Researcher: A lone glutamate stands out in the largely nonpolar site on this target, a DUF4390 domain-containing protein from Gammaproteobacteria.

The target sequence: MGFIMPSCLKHKRLGIITLLFSLSSQQVCSAEFAASIPHVNITLQGSNHELNADIVYRLSPIAKEALENGIPLNWSVHIKIQQAGIFYDTTITESILSYQMQNHALLNLYSVEQAEPSSKNMFSSLTAALNYMSTLRNFHLIDQRLLQSGIKYLVAIRIQFNRETLPTPLRPMSYFNPQWALSSPWTLWQLQN

The starting minibinder, 86 residues long: MTRREKILEKMRDNVADMPGPIKEAFLKIIDALKDFNDLPTMKFQIRRFEYMYEENKDDMTDEGRERFKEFIENFKELYELVKEQQ

Co-folded model of the target and the binder:
């Protein structure tokens, strides 16, 4: 069973009124600016399951312009451990890493701010700021001793761009314009217990 | 009625004849501008609407072009009003 998209239409130039409506109803099957998680490796170090992941962020022209105008951009990395079930999966734990990127034009710097652990890091380029957010190394998932023998566990990972943190006047258009579709899909990985 | 409220009412009039879902989106933007004062964000939004106009003007009626241009000019007037009050 491959990846199936309900609609794979490219939208070019429609009338302004029709274009705005069409964008909300005809999402591109493979969003050009969606983030992705190309590499995931889960290791067991002692009793600690650790996650290593590479993340690719794709900033659209509208997102870059917003950032250059001092508008903060916020992403969350969502990491769930799920117990697999016949009818539904049950979430055992969830970890959320939150990043806020901001351009400080007067300093000619970019900042990336995290809430947990609290930190703020400054970078001389957009590329450097994005690279800082692009890796997880030795991230603690779960102690194996908390897992039950004979139970199937999954690790679900998603990058979420947080539209709700945009300034209020920008939020309505952020749901219509595919240049704001900056999140990733969920990716699932089997956890060996 | 304040100068700000008068400008916002003109902007609502400019979008009054847009089709339902698009009109709703524009009205939400206008409503958000009732007490929004961040000039860089306003300037960014105005530029996005200018770009939208240039990309789509040939697909619009004469009245549609006029109303959308008035919407943008009223938004610029709002920007200048907020700028002079800071």
């Amino acid at each position: 069973m491959g990846f199936i998209m309900p609609s794979c239409l490219k939208h070019k130039r429609l009338g302004i009124i029709t274009l705005l409506f069409s964008l909300s109803s005809q999402q591109v099957c493979s969003a050009e600016f969606a983030a992705s998680i190309p590499h995931v490796n889960i290791t067991l170090q002692g009793s600690n399951h650790e996650l290593n992941a590479d993340i690719v962020y794709r900033l659209s022209p509208i997102a870059k312009e917003a950032l250059e105008n001092g508008i903060p951009l916020n992403w969350s990395v969502h990491i769930k451990i799920q117990q697999a079930g016949i009818f539904y999966d049950t979430t055992i734990t969830e970890s959320i890493l939150s990043y806020q990127m901001q351009n400080h034009a007067l300093l000619n710097l970019y900042s990336v701010e995290q809430a947990e652990p609290s930190s703020k890091n400054m970078f001389s380029s957009l590329t450097a700021a994005l690279n800082y957010m692009s890796t997880l190394r030795n991230f603690h998932l779960i102690d194996q001793r908390l897992l039950q023998s004979g139970i199937k566990y999954l690790v679900a990972i998603r990058i979420q761009f947080n539209r709700e943190t945009l300034p209020t006047p920008l939020r309505p258009m952020s749901y219509f314009n595919p240049q704001w579709a900056l999140s990733s899909p969920w990716t699932l990985w089997q956890l060996q217990n | 009625m304040t100068r700000r409220e008068k400008i916002l009412e003109k902007m609502r009039d400019n979008v009054a004849d847009m089709p339902g879902p698009i009109k709703e989106a524009f009205l939400k933007i206008i409503d958000a501008l009732k007490d929004f004062n961040d000039l860089p964000t306003m300037k960014f939004q105005i530029r996005r609407f200018e770009y939208m106009y240039e990309e789509n003007k040939d697909d619009m009626t004469d009245e549609g072009r006029e109303r959308f241009k008035e919407f943008i000019e009223n938004f610029k007037e709002l920007y200048e009003l907020v700028k002079e009050q800071q």

Modeller: Every structure and outcome here is computed rather than measured.

Researcher: The starting design has no reliable pose, so Asp59, in helix 3, has no known partner. Does Asp59→Lys make a better or a worse binder?

Modeller: A far better one, by prediction, and it becomes the running best. Lys59 lies against target Thr18. The longer side chain or reversed charge may help, though that contact hardly explains so large a gain.

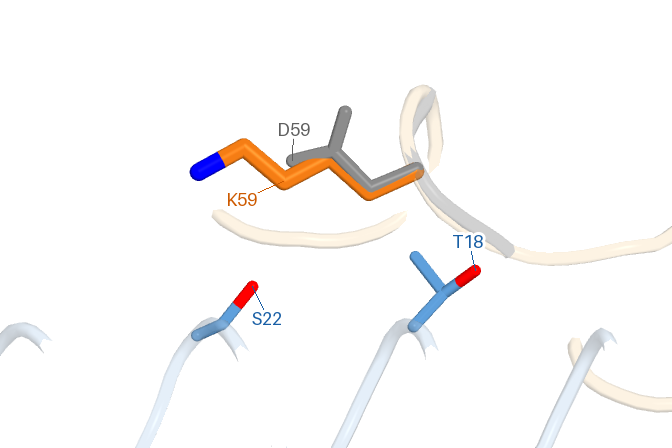
Asp59→Lys near target Thr18 and Ser22, with the old binder laid onto the new pose; old side chains are gray, new ones orange and target residues blue. In every panel, a dashed line is a polar contact in that particular model; the description keeps to bonds found in a majority of the models.

Researcher: Arg47, in helix 3, forms a salt bridge with target Glu65. Is the Arg47→Lys variant a stronger binder?

Modeller: No, it is predicted to bind about as well, so Arg47 stays. Lysine keeps the bridge and rests against Glu65, suggesting that either positive side chain serves.

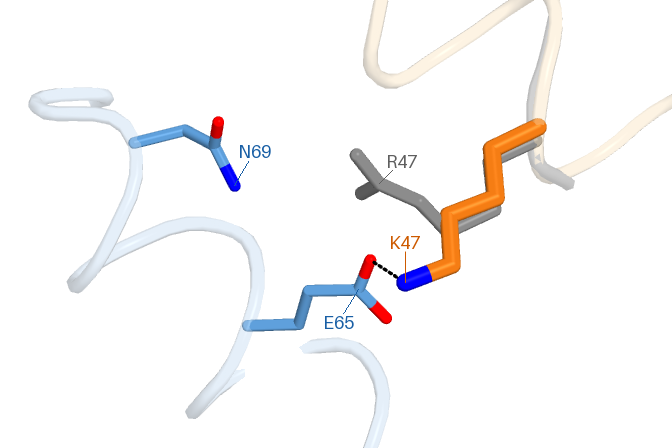
Arg47→Lys near target Glu65 and Asn69.

Researcher: Gln45, in helix 3, touches target Pro169 and Leu170 and hydrogen-bonds to the Pro169 backbone. Loop residue Thr61 meets target Gly15. Is Gln45→Lys/Thr61→Leu stronger than the running best?

Modeller: No, far weaker in the prediction, with no dependable pose. Lysine may put a charge where a neutral amide fits, or leucine may crowd Gly15. This candidate cannot separate the two.

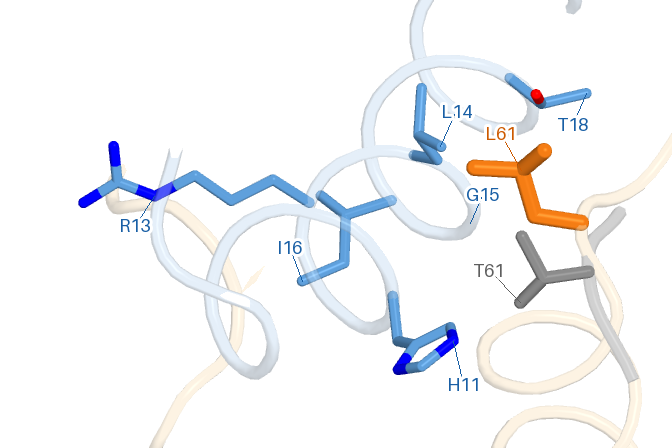
Thr61→Leu laid onto the earlier pose, near target Leu14, Gly15 and Ile16.

Researcher: Phe26, in helix 2, grazes target Met173, and Arg47 still pairs with target Glu65. Describe how Phe26→Leu/Arg47→Ala binds compared with the running best.

Modeller: It is expected to bind much more weakly, and its placement becomes uncertain. Alanine cannot form the salt bridge, a plausible cause, although neither mutation is isolated.

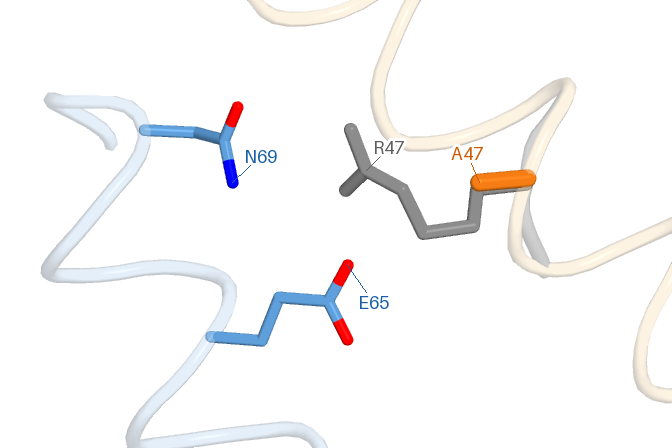
Arg47→Ala laid onto the earlier pose, near target Glu65 and Asn69.

Researcher: Ile29, in helix 2, sits against target Pro172 and Met173. Arg67, in helix 4, touches the like-charged target Lys12. What's the binding outcome of Ile29→Arg/Arg67→Glu?

Modeller: A large predicted reduction, with no settled pose. Glutamate should relieve the repulsion, so I suspect the arginine placed against a nonpolar patch, but either could be responsible.

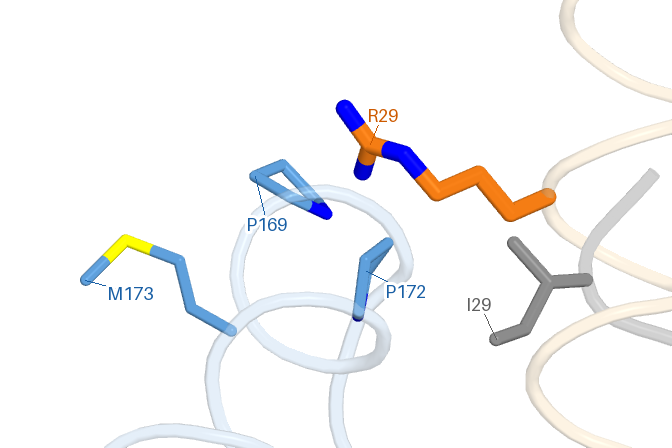
Ile29→Arg near target Pro169, Pro172 and Met173.

Researcher: Glu63, in helix 4, also touches target Lys12. How would you characterise the impact of Glu63→Lys on the bound state?

Modeller: The modelled bound state is about as stable, and the running best stands. Lys63 makes no lasting target contact, so the original one probably contributes little.

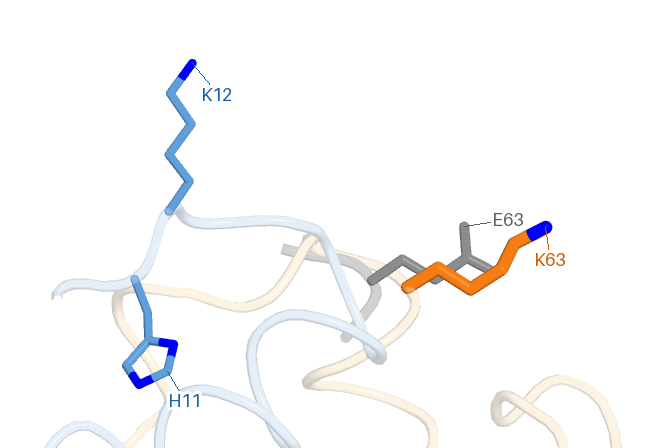
Glu63→Lys near target His11 and Lys12.

Researcher: Lys28, in helix 2, leans on target Pro172. Phe44, in helix 3, nestles among target Ile62, Glu65, Ala66, Asn69, Ile71 and Leu170. Does Lys28→Gln/Phe44→Tyr make a better or a worse binder?

Modeller: A far worse one, as computed, with no trustworthy pose. Tyrosine's hydroxyl may lack room or a partner in that pocket, though losing Lys28 could also matter.

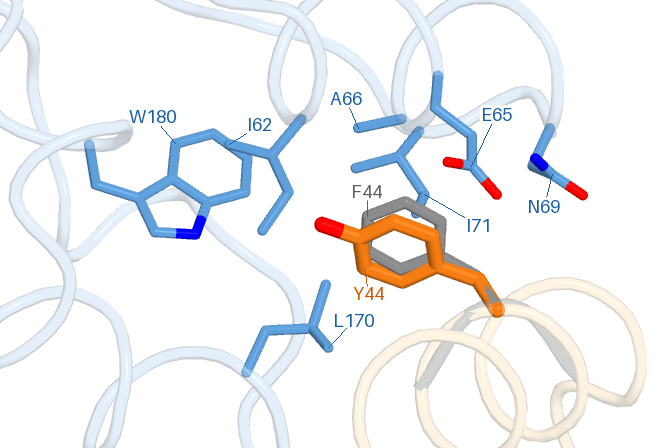
Phe44→Tyr laid onto the earlier pose, among target Ile62, Ala66, Ile71, Leu170 and Trp180.

Researcher: Ile29 still meets target Pro172 and Met173, while Thr41, in helix 3, touches target Pro167 and Leu170. Is Ile29→Val/Thr41→Val a stronger binder?

Modeller: Yes, it is predicted to be stronger and becomes the running best. Val29 keeps only Pro172, while Val41 adds target Ile71. Binder Phe26 and Phe49 settle against Met173, and binder Ile22 reaches target Leu20, although Phe44 leaves Ile62. Swapping threonine's hydroxyl for a methyl plausibly suits these nonpolar neighbours, but the credit belongs to the pair.

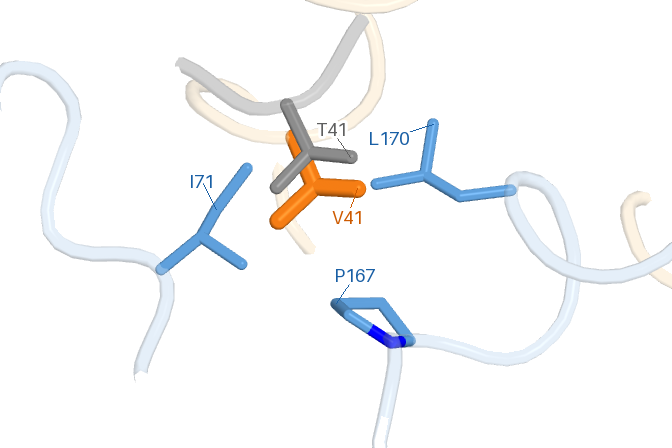
Thr41→Val near target Ile71, Pro167 and Leu170.

Researcher: Val29 rests on target Pro172, and Phe44 now contacts target Glu65, Ala66, Ile71, Leu170 and Trp180. Is Val29→Ala/Phe44→Val stronger than the running best?

Modeller: No, predicted binding is far weaker, without a reliable pose. Both side chains shrink, probably leaving gaps, particularly where the ring sat.

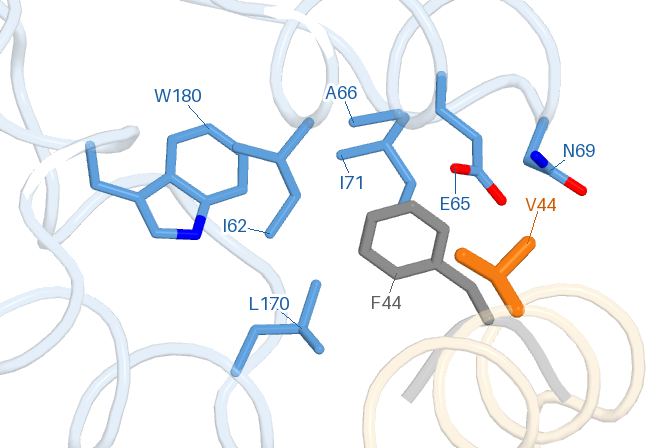
Phe44→Val laid onto the earlier pose, among target Ala66, Ile71, Leu170 and Trp180.

Researcher: Ala32, in helix 2, meets target Thr168 and Pro169. Lys59 now only brushes target Leu14, Gly15, Thr18, Ser22 and Gln26. How does Ala32→Val/Lys59→His bind by comparison?

Modeller: Much more weakly, the prediction says. Val32 keeps the same partners, and His59 skims target Leu19. Binder Ala25 gains Pro172 and Val41 gains Pro169, but binder Leu33 loses Pro169 and Phe36 loses Pro167. Valine may wedge helix 2 away, or the lysine's charge may be missed.

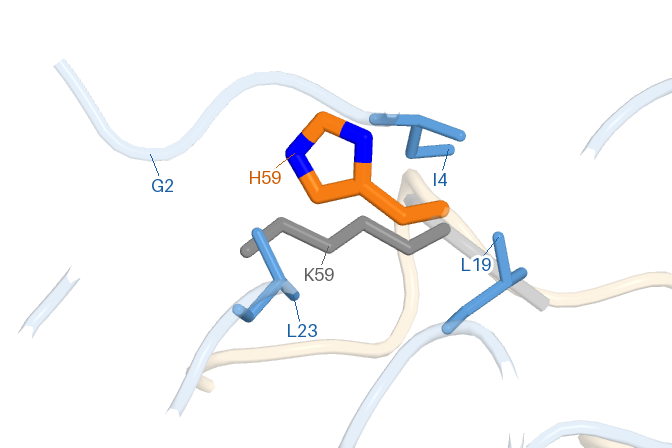
Lys59→His near target Leu19 and Leu23, with the old binder laid onto the new pose.

Researcher: Loop residue Pro19 lies against target Ile16, Ile17 and Leu20, and Val41 against target Ile71, Pro167 and Leu170. What's the outcome of Pro19→Ala/Val41→Arg?

Modeller: A steep reduction in predicted binding, and the pose is no longer credible. A long, charged arginine seems ill suited to valine's nonpolar niche, though alanine may also cost packing or loop rigidity.

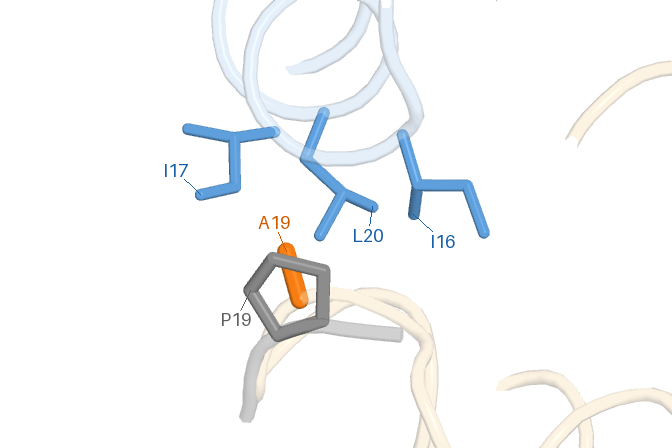
Pro19→Ala laid onto the earlier pose, near target Ile16, Ile17 and Leu20.

Researcher: Phe26 sits on target Met173. Arg48, in helix 3, touches target Ile62 and forms a salt bridge with Glu65. What does Phe26→Leu/Arg48→Leu do to the bound state?

Modeller: The computed bound state is stabilised, making this the running best. The pose shifts, with Leu26 keeping Met173 and Leu48 keeping Ile62. That salt bridge goes, but binder Tyr51 now hydrogen-bonds to Glu65, Phe44 regains Ile62, and Ala25 meets target Pro172. Leucine may suit Ile62 better than arginine does, though neither mutation is isolated. Since Leu26 is tolerated here, its earlier loss more likely comes from Arg47→Ala.

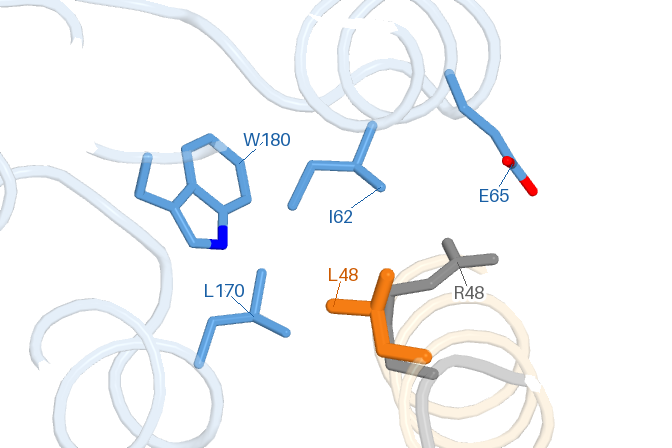
Arg48→Leu near target Ile62, Glu65, Leu170 and Trp180.

Researcher: Loop residue Asp17 just grazes target Leu14. Does Asp17→Glu make a better or a worse binder?

Modeller: Neither; predicted binding stays comparable, and Asp17 remains. Glu17 finds no steady partner, as might be expected of a conservative change at the rim.

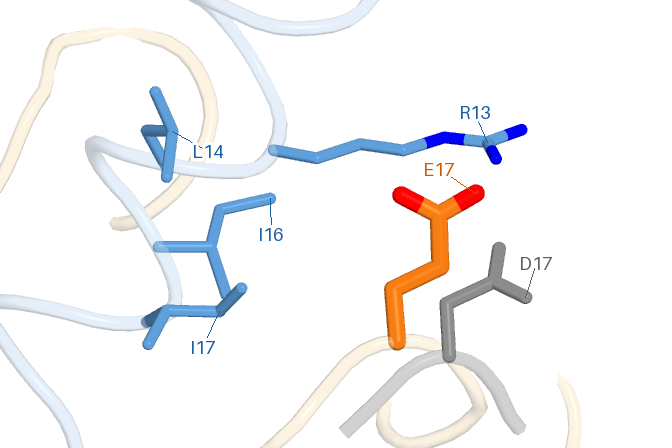
Asp17→Glu near target Arg13, Leu14, Ile16 and Ile17.

Researcher: Lys28 touches target Pro172, and Leu33, also in helix 2, rests on target Pro169. Is Lys28→Leu/Leu33→Thr a stronger binder?

Modeller: No, it is modelled as weaker. Leu28 keeps Pro172, but Thr33 scarcely reaches Pro169, the pose shifts, and binder Phe49 loses target Met173. The shorter, more polar threonine may cover the proline poorly, though Leu28 could share the blame.

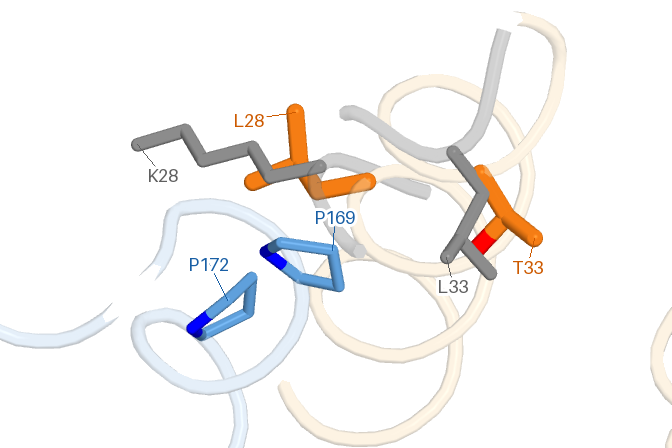
Lys28→Leu/Leu33→Thr near target Pro169 and Pro172.

Researcher: With Leu33 still on target Pro169, is Leu33→Arg alone stronger than the running best?

Modeller: No, far weaker by prediction, with no dependable pose. This mutation is isolated, and together with the threonine result it suggests that position 33 needs a sizeable nonpolar side chain.

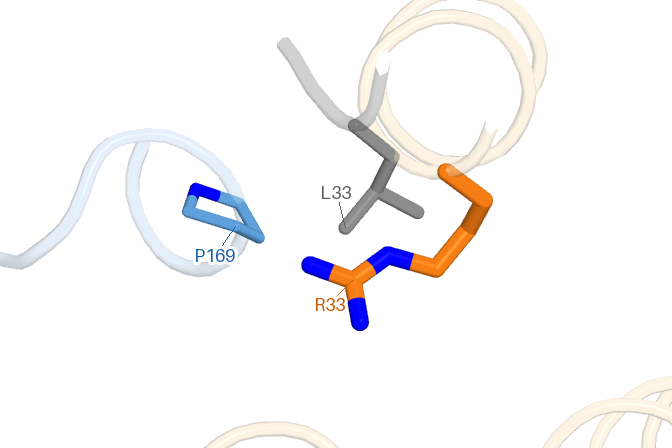
Leu33→Arg near target Pro169.

Researcher: Ala25, in helix 2, lies against target Pro172 and Phe176. Describe how Ala25→Phe binds compared with the running best.

Modeller: It is expected to bind much more weakly. Phe25 keeps both partners and adds target Met173, which binder Leu48 also reaches. However, binder Pro21 loses Phe176, Leu26 loses Met173, and Phe44 loses Ile62. The ring probably props apart surfaces that alanine lets close.

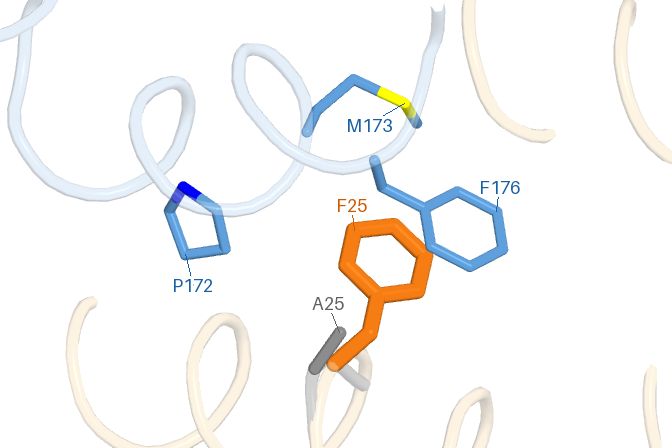
Ala25→Phe near target Pro172, Met173 and Phe176.

Researcher: Pro19 now touches target Ile17, while Glu63 has no steady target contact. What's the binding outcome of Pro19→Val/Glu63→Asp?

Modeller: No meaningful change is predicted, so the running best stands. The pose shifts and Val19 meets target Ile16 instead, while Asp63 stays unengaged. Position 19 apparently accepts another compact nonpolar residue, which casts more suspicion on Val41→Arg in the earlier pair.

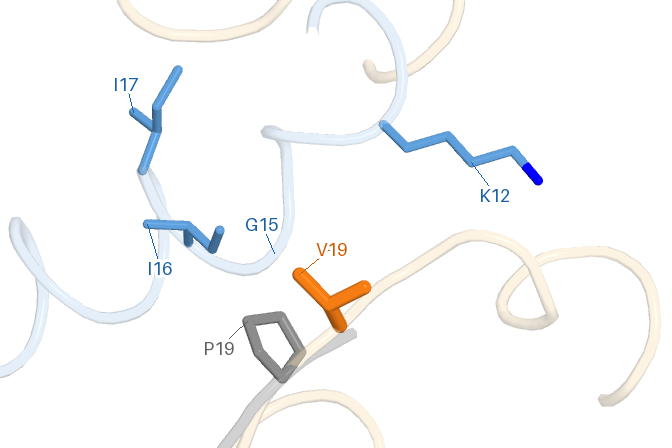
Pro19→Val near target Gly15, Ile16 and Ile17.

Researcher: Which design is best overall?

Modeller: The one carrying Phe26→Leu/Ile29→Val/Thr41→Val/Arg48→Leu/Asp59→Lys. It is predicted to bind far better than the start, with a confidently modelled interface.

Its sequence: MTRREKILEKMRDNVADMPGPIKEALLKVIDALKDFNDLPVMKFQIRLFEYMYEENKDKMTDEGRERFKEFIENFKELYELVKEQQ

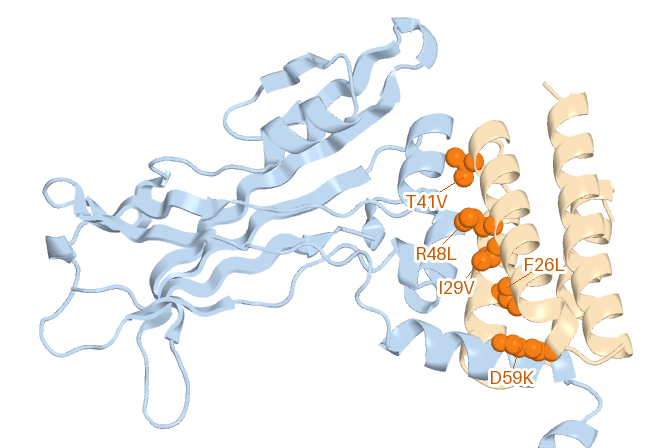
The whole final complex, with the target pale blue, the binder pale orange and side chains that differ from the start as orange spheres.

Researcher: What does this target want from a binder?

Modeller: The predictions favor close nonpolar packing by helices 2 and 3. Binder Phe44 fills the pocket lined by target Ile62, Ala66, Ile71, Leu170 and Trp180, flanked by binder Val41 and Leu48. Along the target stretch from Pro169 to Phe176, the binder does best with alanine at 25 and probably 32, medium nonpolar residues at 26 and 29, and leucine at 33. Binder Met18, Pro19, Pro21 and Ile22 cover the target helix around Ile16 to Phe21.

The favored polar contacts are binder Gln45 to the target Pro169 backbone, and a positive residue at 47, joined by Tyr51, to target Glu65. Lysine is favored over aspartate at 59, for unclear reasons, while binder positions 17 and 63 tolerate the changes tried.

The clearest things to avoid are bulk at 25 and arginine at 33. Paired mutations also argue, less firmly, against arginine at 29 or 41, replacing Phe44 or Gln45, and removing the charge at 47.